# Designing an antibody Fv against a bacterial anti-sigma factor antagonist

The target, a bacterial anti-sigma factor antagonist: MEMTISKERQTTIFTLKGRLDSNTAPQFEKQLHDFLVAPSSHLVFDFDDLEYISSAGLRIILNTAKAYNSSPYRFVACAMQEHVQEVFEISGFDSFITIHRSVDESLAALNEE

The starting Fv, numbered sequentially along each chain: VH: QVQLVQSGAEVKKPGSSVKVSCKASGYTFTSKVAHWVRQAPGQGLEWMGWIHPRRGRTQYNEKFKGRVTITADKSTSTAYMELSSLRSEDTAVYYCARFPYGAFYWGQGTTVTVSS VL: DIQMTQSPSSLSASVGDRVTITCKASQNDDLLSAWYQQKPGKAPKSLISSLEWPPSGVPSRFSGSGSGTDFTLTISSLQPEDFATYFCQQMDFFILTFGQGTKVEIK

In silico complex, binder last:
């Protein structure tokens, strides 16, 4: 799995490529650690190039949602491929994680007053 | 606004089958999982399985060992649960529900009584 | 499969009492958990989740807490309408598991 971190308009964006599974989840969790312990901006996960997510990946998404739910910042996801979005719908994650069509739509929603 | 309306009560003989319907409204039926949960008299809640209506993907509680079939009709926004080879211990109230955290929408329940 | 052990199985309490119900999962999975209230002859009603995304309309006397495998529902001041059976529930992404229930009865 490849991952890039960027910032735009006081929002941190994690761009994920490939597979988020038991083999790749530990390194992703390591990169997320400081963001989850001390959230300092809104957070977007860009799933445009994410092709697969397992229960190990879903656990990281759940922990991210929990951490940001207790902070003044928001966590959203975007650009999911249909089969990844289906996994979120099966797991019920779409009920408490906002999913946008794109990074741009996410940034627009996060900057509304 | 969200409603799950189930079919009426049924009285069945042992060895027969029952098919309970659950008509959904107020949300996009194909984007949410429908669960089936039953409750025998004086007992707790027992999860039976779920269906994701878009492609009909299902998962079942192993306890029912192929006696349960969950289906969905996208054109009518209706989920179905069929339980075959009924036994007296299958007497219960059967609920459809939208989970998880989809704002606690449970159907009203369907009482199924299995007796000779 | 995650097993949920709920305690106590029943309790007797008076209006105004503080009531605590616990639920223990067999695995530490950081899973999503929820609490339900059920009155006789009625469908279960969702009360609260481990996330701060509870449905509106739940009285503030209901609170949930917990981490890892241990989850707690607290009713800070029991009201007459709170005499009911309470269930914990945990979701392992694809599988739902319910606790066996706690019946709260009037003393």
């Amino acid at each position: 799995m490849e991952m890039t971190i960027s910032k735009e308009r006081q929002t941190t964006i994690f761009t994920l490529k490939g597979r988020l599974d038991s083999n790749t989840a530990p390194q992703f969790e390591k990169q997320l650690h400081d963001f989850l312990v001390a959230p300092s901006s809104h957070l977007v996960f860009d799933f445009d190039d994410l092709e697969y997510i397992s229960s190990a990946g879903l656990r990281i998404i759940l922990n991210t949602a929990k951490a940001y739910n207790s902070s003044p910042y928001r966590f959203v996801a975007c650009a999911m491929q249909e089969h990844v979005q289906e996994v979120f719908e099966i797991s019920g994650f779409d009920s408490f994680i906002t999913i946008h069509r794109s990074v741009d739509e996410s940034l627009a929603a996060l900057n509304e007053e | 606004q969200v409603q799950l309306v189930q079919s009426g009560a049924e009285v069945k003989k042992p060895g027969s089958s029952v098919k309970v319907s659950c008509k959904a409204s107020g949300y996009t039926f194909t984007s949410k999982v429908a669960h089936w949960v039953r409750q025998a008299p004086g007992q707790g809640l027992e999860w039976m399985g779920w269906i994701h209506p878009r492609r009909g993907r299902t998962q079942y509680n192993e306890k029912f060992k192929g006696r349960v079939t969950i289906t969905a009709d996208k054109s009518t926004s209706t989920a179905y649960m069929e339980l075959s080879s009924l036994r007296s211990e299958d007497t219960a109230v059967y609920y459809c529900a939208r989970f998880p955290y989809g704002a606690f929408y449970w159907g009203q329940g369907t009482t199924v009584t299995v007796s000779s | 499969d995650i097993q949920m052990t709920q305690s106590p199985s029943s309790l007797s309490a008076s209006v105004g009492d503080r009531v605590t119900i616990t639920c223990k999962a067999s695995q530490n999975d950081d899973l999503l958990s929820a609490w339900y209230q059920q009155k006789p002859g009625k469908a279960p009603k969702s009360l609260i989740s481990s996330l701060e995304w509870p449905p509106s309309g739940v009285p503030s006397r209901f609170s949930g807490s917990g981490s890892g495998t241990d989850f707690t529902l607290t009713i800070s001041s029991l009201q007459p309408e709170d005499f009911a059976t309470y269930f914990c529930q945990q979701m392992d992404f694809f599988i739902l598991t319910f606790g066996q229930g706690t019946k709260v009865e009037i003393k």

The structures and binding effects described here, however plausible, are computed predictions and were never measured.

Variant 1. By the model's reckoning, VH Ser31→Thr + VL Phe94→Asp bound about as well as the parent, here the starting design. Thr31 rested against target Glu89, which serine had only grazed. Asp94 gave up most of the phenyl ring's contact with target Val87 and Ile90, while VL Leu32 reached target Leu62. The gains and losses may have cancelled, and the parent stayed.

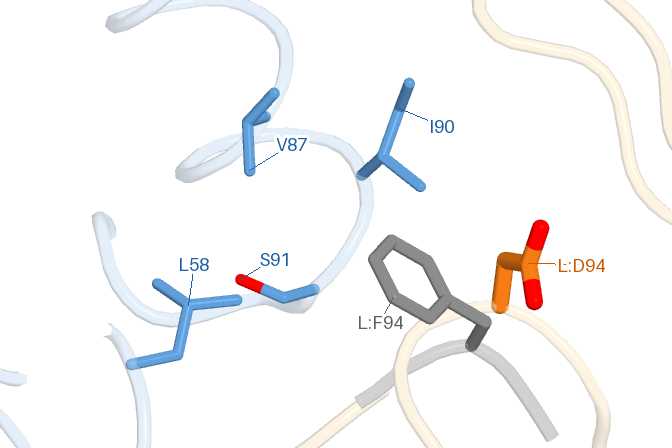
VL Phe94→Asp near target Val87 and Ile90, with the old side chain gray, the new one orange and target residues blue. Here and below, any dashes link polar atoms that lie close in one sampled model; the text counts only contacts that most of the models share.

Variant 2. VH Tyr101→Glu + VL Leu51→Val was expected to weaken binding drastically. In the parent, both residues lay against target Phe96, and Leu51 also met target Leu62. The variant could not be placed reliably on the target, so its contacts were unknown. Adding a charge and shortening a side chain at the same greasy patch may have been too much, and the pair was dropped.

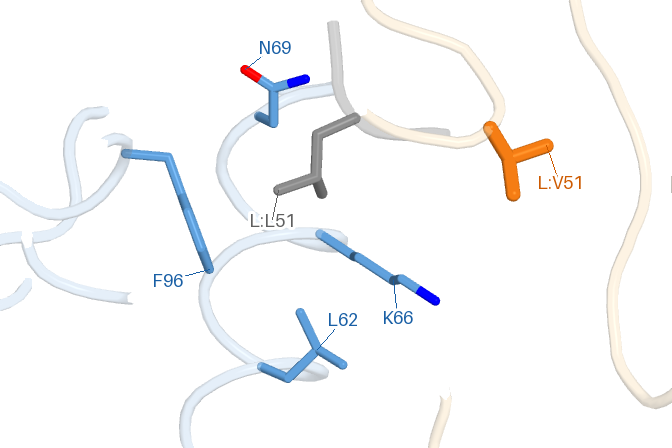
VL Leu51→Val, laid onto the parent's pose, near target Leu62, Lys66 and Phe96.

Variant 3. VH Ser31→Arg + VH Trp50→Gly + VH Arg54→Lys produced far weaker predicted binding. Again, no trustworthy complex emerged. Trp50 had covered target Ile90, Arg54 had formed a salt bridge with target Glu89, and Ser31 had contributed little contact. Replacing a large indole with no side chain at all was a plausible cause, though the three substitutions could not be separated. None was kept.

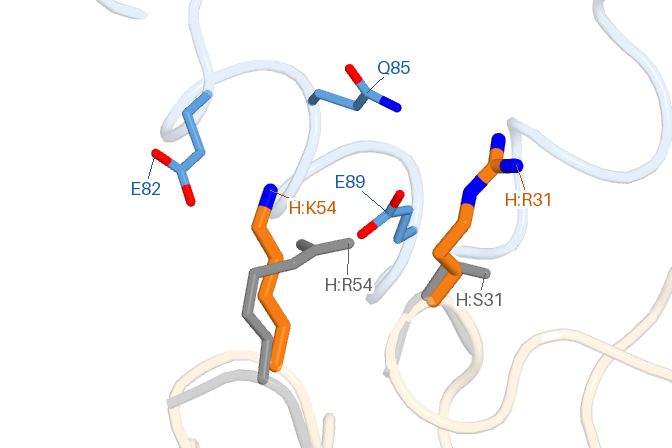
VH Ser31→Arg and VH Arg54→Lys, laid onto the parent's pose, near target Glu82, Gln85 and Glu89.

Variant 4. With VH Ser31→Thr + VH His52→Tyr + VL Leu51→Val, engagement with the target likely intensified. Tyr52 preserved histidine's contacts with target Glu86, Glu89 and Ile90, including the hydrogen bond to Glu89, which Thr31 also touched. Val51 held on to target Leu62 and Phe96 and added Lys66. Elsewhere, VH Arg54 paired with target Glu86 and VL Leu32 met Leu62, although VL Trp53 left Phe96. The fit may have improved across both chains, with no single substitution clearly responsible. This became the parent.

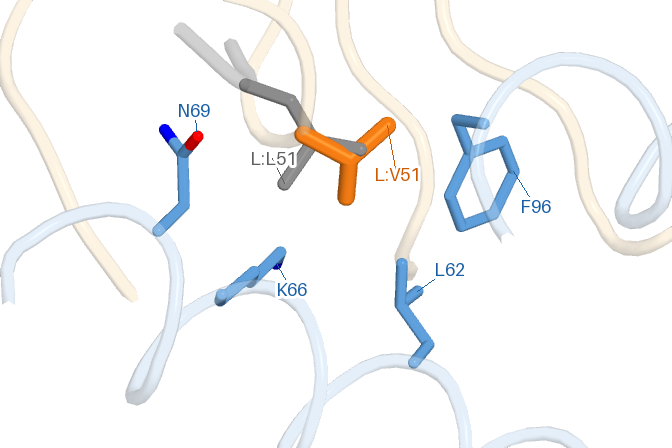
VL Leu51→Val among target Leu62, Lys66, Asn69 and Phe96.

Variant 5. With VL Leu31→Trp + VL Trp53→Leu, the modelled association seemed to deteriorate. Trp31 reproduced leucine's contacts with target Arg59 and Leu62 and the backbone hydrogen bond to Lys66, so its bulk bought no new partners. Leu53 lost the tryptophan's faint contact with target Asn69. Such small differences did not readily explain the decline, and the parent was retained.

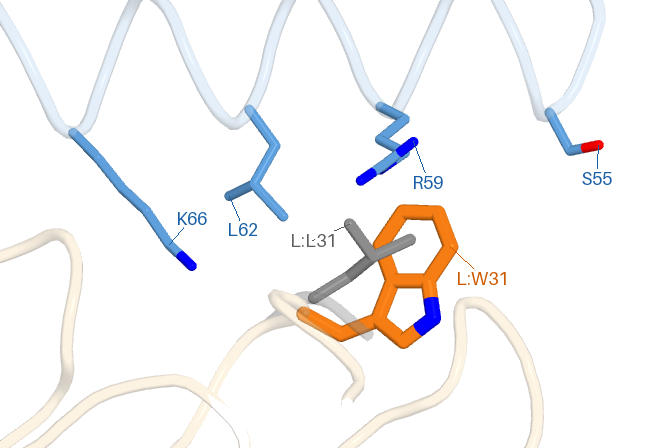
VL Leu31→Trp beside target Ser55, Arg59, Leu62 and Lys66.

Variant 6. The model reckoned VH Pro100→Tyr + VL Asp30→Asn a stronger binder than the parent. Tyr100 brushed target Ser95, where proline had made no lasting contact, and Asn30 stayed at the edge of target Arg59. VH Arg57 gained a salt bridge to target Glu86, while VL Phe93 lost contact with target Arg59 and Phe93. Removing proline may have let CDR-H3 settle differently, but the contacts left the cause open. Both substitutions were carried forward.

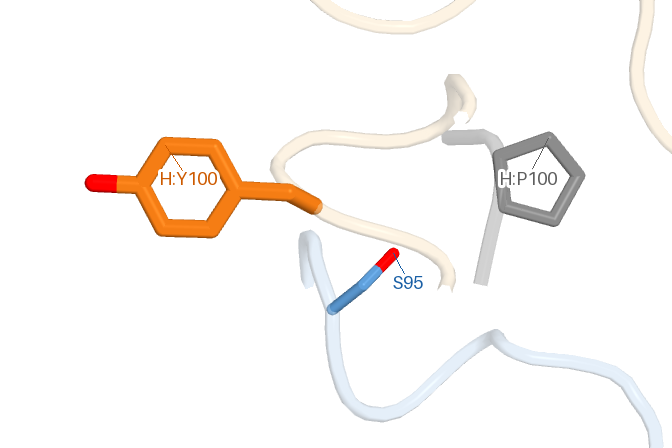
VH Pro100→Tyr near target Ser95, with the old binder laid onto the new pose.

Variant 7. VH Tyr101→Glu + VL Pro55→Ala was expected to weaken binding. Glu101 still made a backbone hydrogen bond with target Ser95, and VL position 55 had no steady partner before or after. However, VH Arg57 lost its bridge to target Glu86, and VL Met91 left target Ser91. A carboxylate probably suited this spot poorly, with the target's acidic Asp94 and nonpolar Phe96 flanking Ser95. The parent stayed.

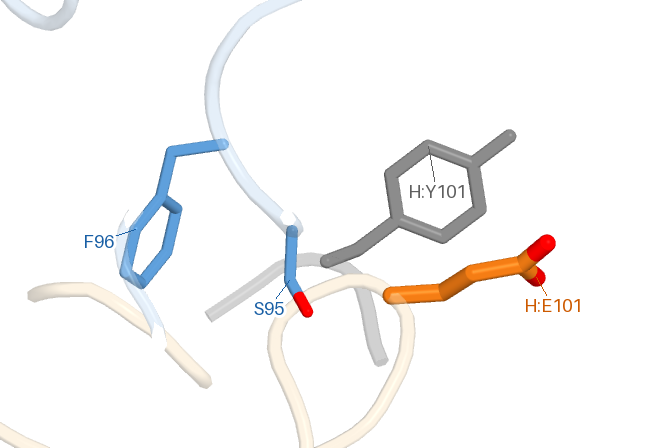
VH Tyr101→Glu beside target Ser95 and Phe96.

Variant 8. What VH Tyr101→Glu + VL Glu52→Pro produced was weaker predicted binding. Pro52 nestled against target Ala65, Lys66 and Asn69, where glutamate had found no stable contact, and VL Trp53 regained target Phe96. Glu101 kept a backbone hydrogen bond to target Ser95, but the VH Arg57 bridge and VL Met91 contact vanished again. The added packing apparently could not make up for those losses, and the variant was set aside.

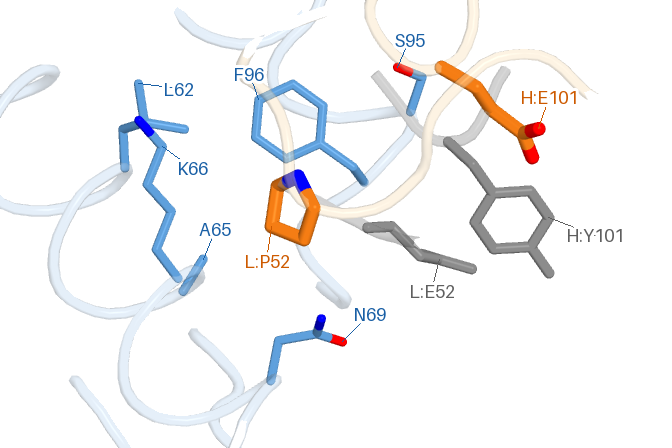
VL Glu52→Pro and VH Tyr101→Glu with target Leu62, Ala65, Lys66, Asn69, Ser95 and Phe96.

Variant 9. With VH Arg54→Lys + VH Tyr101→Glu, engagement likely faded. Lys54 maintained arginine's salt bridges to target Glu82 and Glu86 but packed less against Glu82, and Glu101 only skimmed target Ser95. VL Trp53 reached target Phe96, yet the same VH Arg57 and VL Met91 contacts disappeared. Every variant with Glu101 had now fared worse, making it the likely culprit, although it was never tested alone. The parent was unchanged.

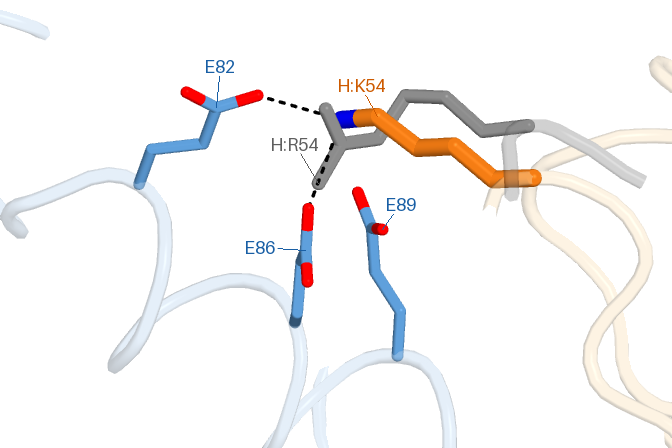
VH Arg54→Lys facing target Glu82, Glu86 and Glu89.

Variant 10. With VH Phe99→Met + VL Phe94→Asp, the predicted association seemed to improve. Met99 traded the ring's packing on target Gly92 for light contact along Ser91, Gly92 and Ser95, while Asp94 let go of target Ile90. Farther away, VL Glu52 formed a salt bridge with target Lys66 and VL Trp53 met target Ala65, though VL Phe93 left target Ser55. Since both substitutions reduced direct packing, the benefit may have come from the Fv seating itself differently. This became the parent.

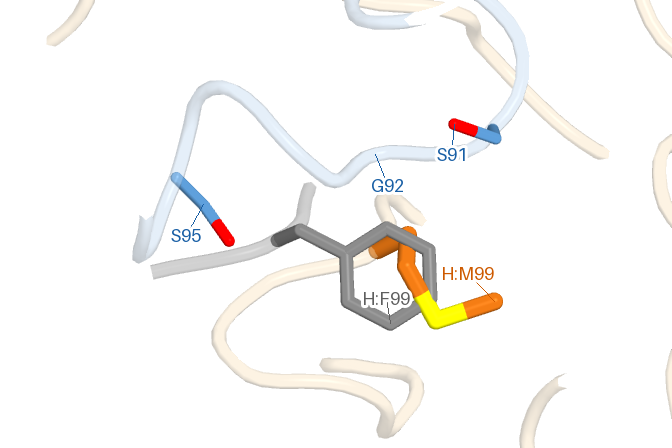
VH Phe99→Met beside target Ser91, Gly92 and Ser95.

Variant 11. By the model's reckoning, VH Arg54→Val + VH Arg55→Gln was a far weaker binder than the parent. Arg54 had paired with target Glu89, and Arg55 with target Glu82 and Glu86. Without them, no dependable binding arrangement was found. Short or neutral side chains cannot form those salt bridges, which suggested that this acidic stretch needed positive charge opposite it. Both arginines stayed.

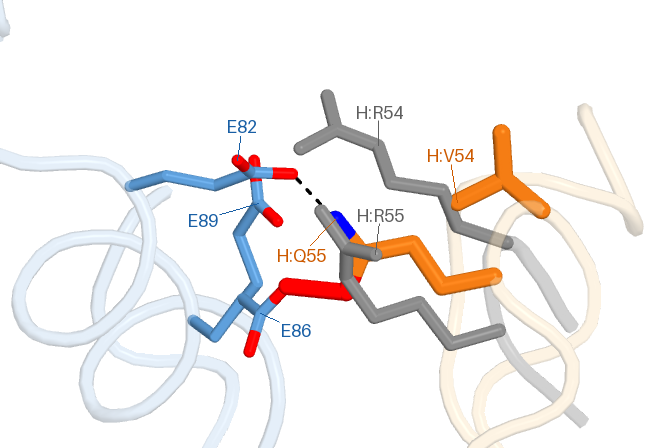
VH Arg55→Gln and VH Arg54→Val near target Glu82, Glu86 and Glu89.

Variant 12. VH Lys32→Phe + VL Phe93→Trp was expected to weaken binding severely. Phe32 forfeited the salt bridge to target Asp94. VL Phe93 had sat among target Leu58, Val87, Ile90 and Ser91, whereas tryptophan, perhaps too large for the space, retained only Val87. VH Thr31 also lost target Glu89, and VH Tyr100 and Tyr101 loosened their hold on target Ser95. A new bridge from VH Arg55 to Glu89 did not appear to compensate, and the pair was discarded.

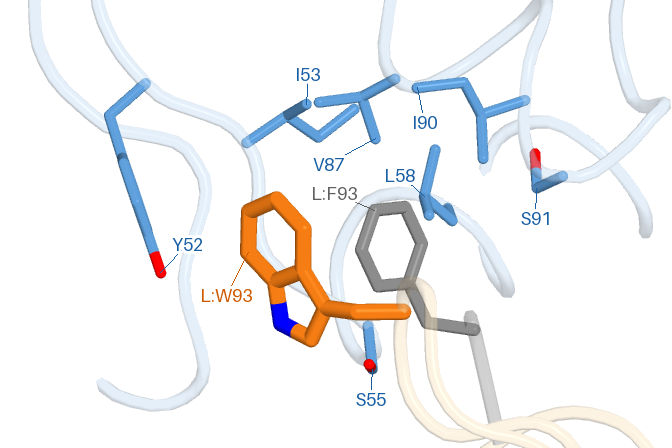
VL Phe93→Trp among target residues including Leu58, Val87, Ile90 and Ser91.

Variant 13. VH Tyr101→Phe + VL Asp92→Asn left predicted binding essentially unaltered. Phe101 kept both the backbone hydrogen bond to target Ser95 and the packing against Ser95 and Phe96, suggesting that the ring mattered more than the hydroxyl. VL position 92 remained clear of the target. VL Glu52 lost its pairing with target Lys66 at no evident net cost, and the parent was kept.

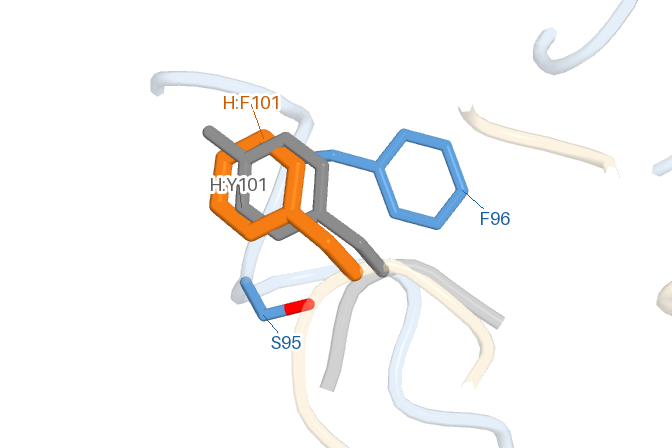
VH Tyr101→Phe against target Ser95 and Phe96.

Variant 14. With VH Lys32→Arg + VL Ser50→Glu, engagement likely faded sharply. Arg32 preserved the bridge to target Asp94. Glu50 kept the backbone hydrogen bond to target Lys66 and added a salt bridge to target Arg59, while VL Val51 gained target Leu62. But VH Tyr101 lost its hydrogen bond to target Ser95, VL Leu31 left Arg59, and VL Glu52 no longer packed against Lys66. The longer side chains may have displaced their neighbours despite having suitable charges. Neither was adopted.

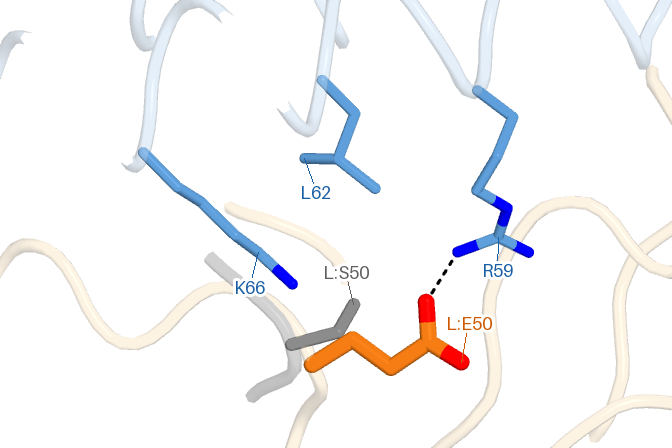
VL Ser50→Glu near target Arg59, Leu62 and Lys66.

Variant 15. With VH Arg54→Gln + VH Arg55→Thr + VL Trp53→Phe, the computed association seemed to deteriorate. The arginines' salt bridges gave way to glancing contacts, Gln54 with target Glu82 and Thr55 with target Glu86. Phe53 still met target Asn69 and Phe96 but no longer covered Ala65 and Lys66, and VL Ser50 lost its hydrogen bond to Lys66. Both the missing charges and the smaller ring could have contributed. The parent stayed.

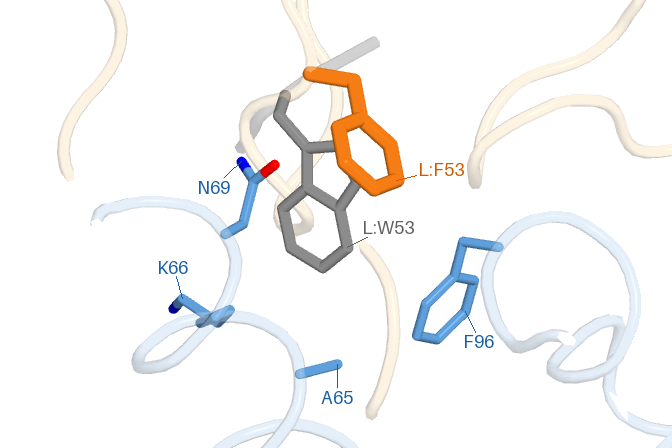
VL Trp53→Phe beside target Ala65, Lys66, Asn69 and Phe96.

Variant 16. The model judged VH Arg54→Lys + VL Ser50→Trp a much weaker binder than the parent. Lys54 paired with target Glu82 and Glu86 instead of Glu89, and VH Arg57 lost its own bridge to Glu86. Trp50 reached target Phe96 but gave up the backbone hydrogen bond to Lys66, while VL Leu31 and Leu32 came away from target Phe93. As in variant 14, a larger residue at VL position 50 may have disturbed the fit, though the lysine could share the blame. The pair was dropped.

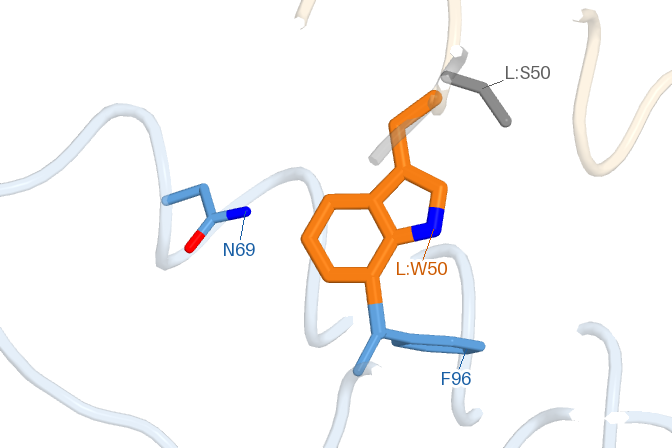
VL Ser50→Trp near target Asn69 and Phe96, with the old binder laid onto the new pose.

The best design overall was variant 10, predicted to bind far better than the start, with a confidently modelled interface. It carried VH Ser31→Thr + His52→Tyr + Phe99→Met + Pro100→Tyr and VL Asp30→Asn + Leu51→Val + Phe94→Asp.

Its sequence: VH: QVQLVQSGAEVKKPGSSVKVSCKASGYTFTTKVAHWVRQAPGQGLEWMGWIYPRRGRTQYNEKFKGRVTITADKSTSTAYMELSSLRSEDTAVYYCARMYYGAFYWGQGTTVTVSS VL: DIQMTQSPSSLSASVGDRVTITCKASQNDNLLSAWYQQKPGKAPKSLISSVEWPPSGVPSRFSGSGSGTDFTLTISSLQPEDFATYFCQQMDFDILTFGQGTKVEIK

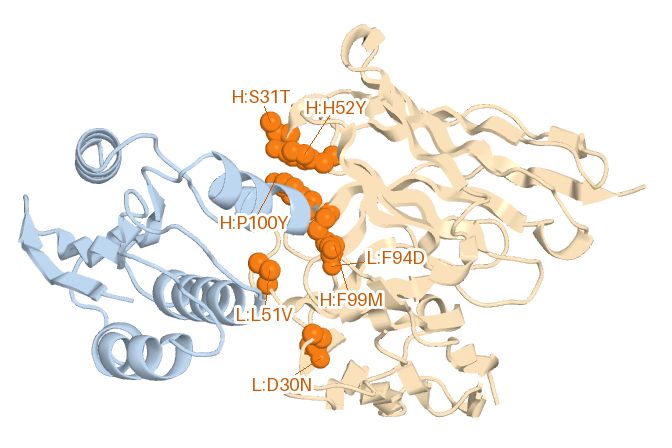
The whole final complex, with the target pale blue, the binder pale orange and the side chains that differ from the start as orange spheres.

For this largely helical site, the predictions favored positive charge opposite the target's acidic residues. VH Arg54, Arg55 and Arg57 faced target Glu82, Glu86 and Glu89, and VH Lys32 paired with target Asp94. Between these charges, VH Val33, Trp50 and Tyr52 covered target Ile90, with Tyr52 also hydrogen-bonding to Glu89.

Across the rest of the site, they favored nonpolar side chains of fitting size: phenylalanine at VL 93 for target Leu58, Val87 and Ile90, leucines at VL 31 and 32 for target Phe93, and tyrosine or phenylalanine at VH 101 for target Ser95 and Phe96. VL Val51 and Trp53 completed the cover over Phe96, beside a small serine at VL 50. The ring at VL 94 appeared dispensable.

Because substitutions always came in groups, the cautions are inferences too. The predictions argued against glutamate at VH 101, neutralizing VH 54 and 55 together, stripping VH Trp50 or shrinking VL Trp53, and enlarging VL 50 or 93. Even the like-for-like swaps at VH Lys32 and Arg54 appeared only in variants predicted to bind worse, and a new salt bridge offered little when the surrounding fit was lost.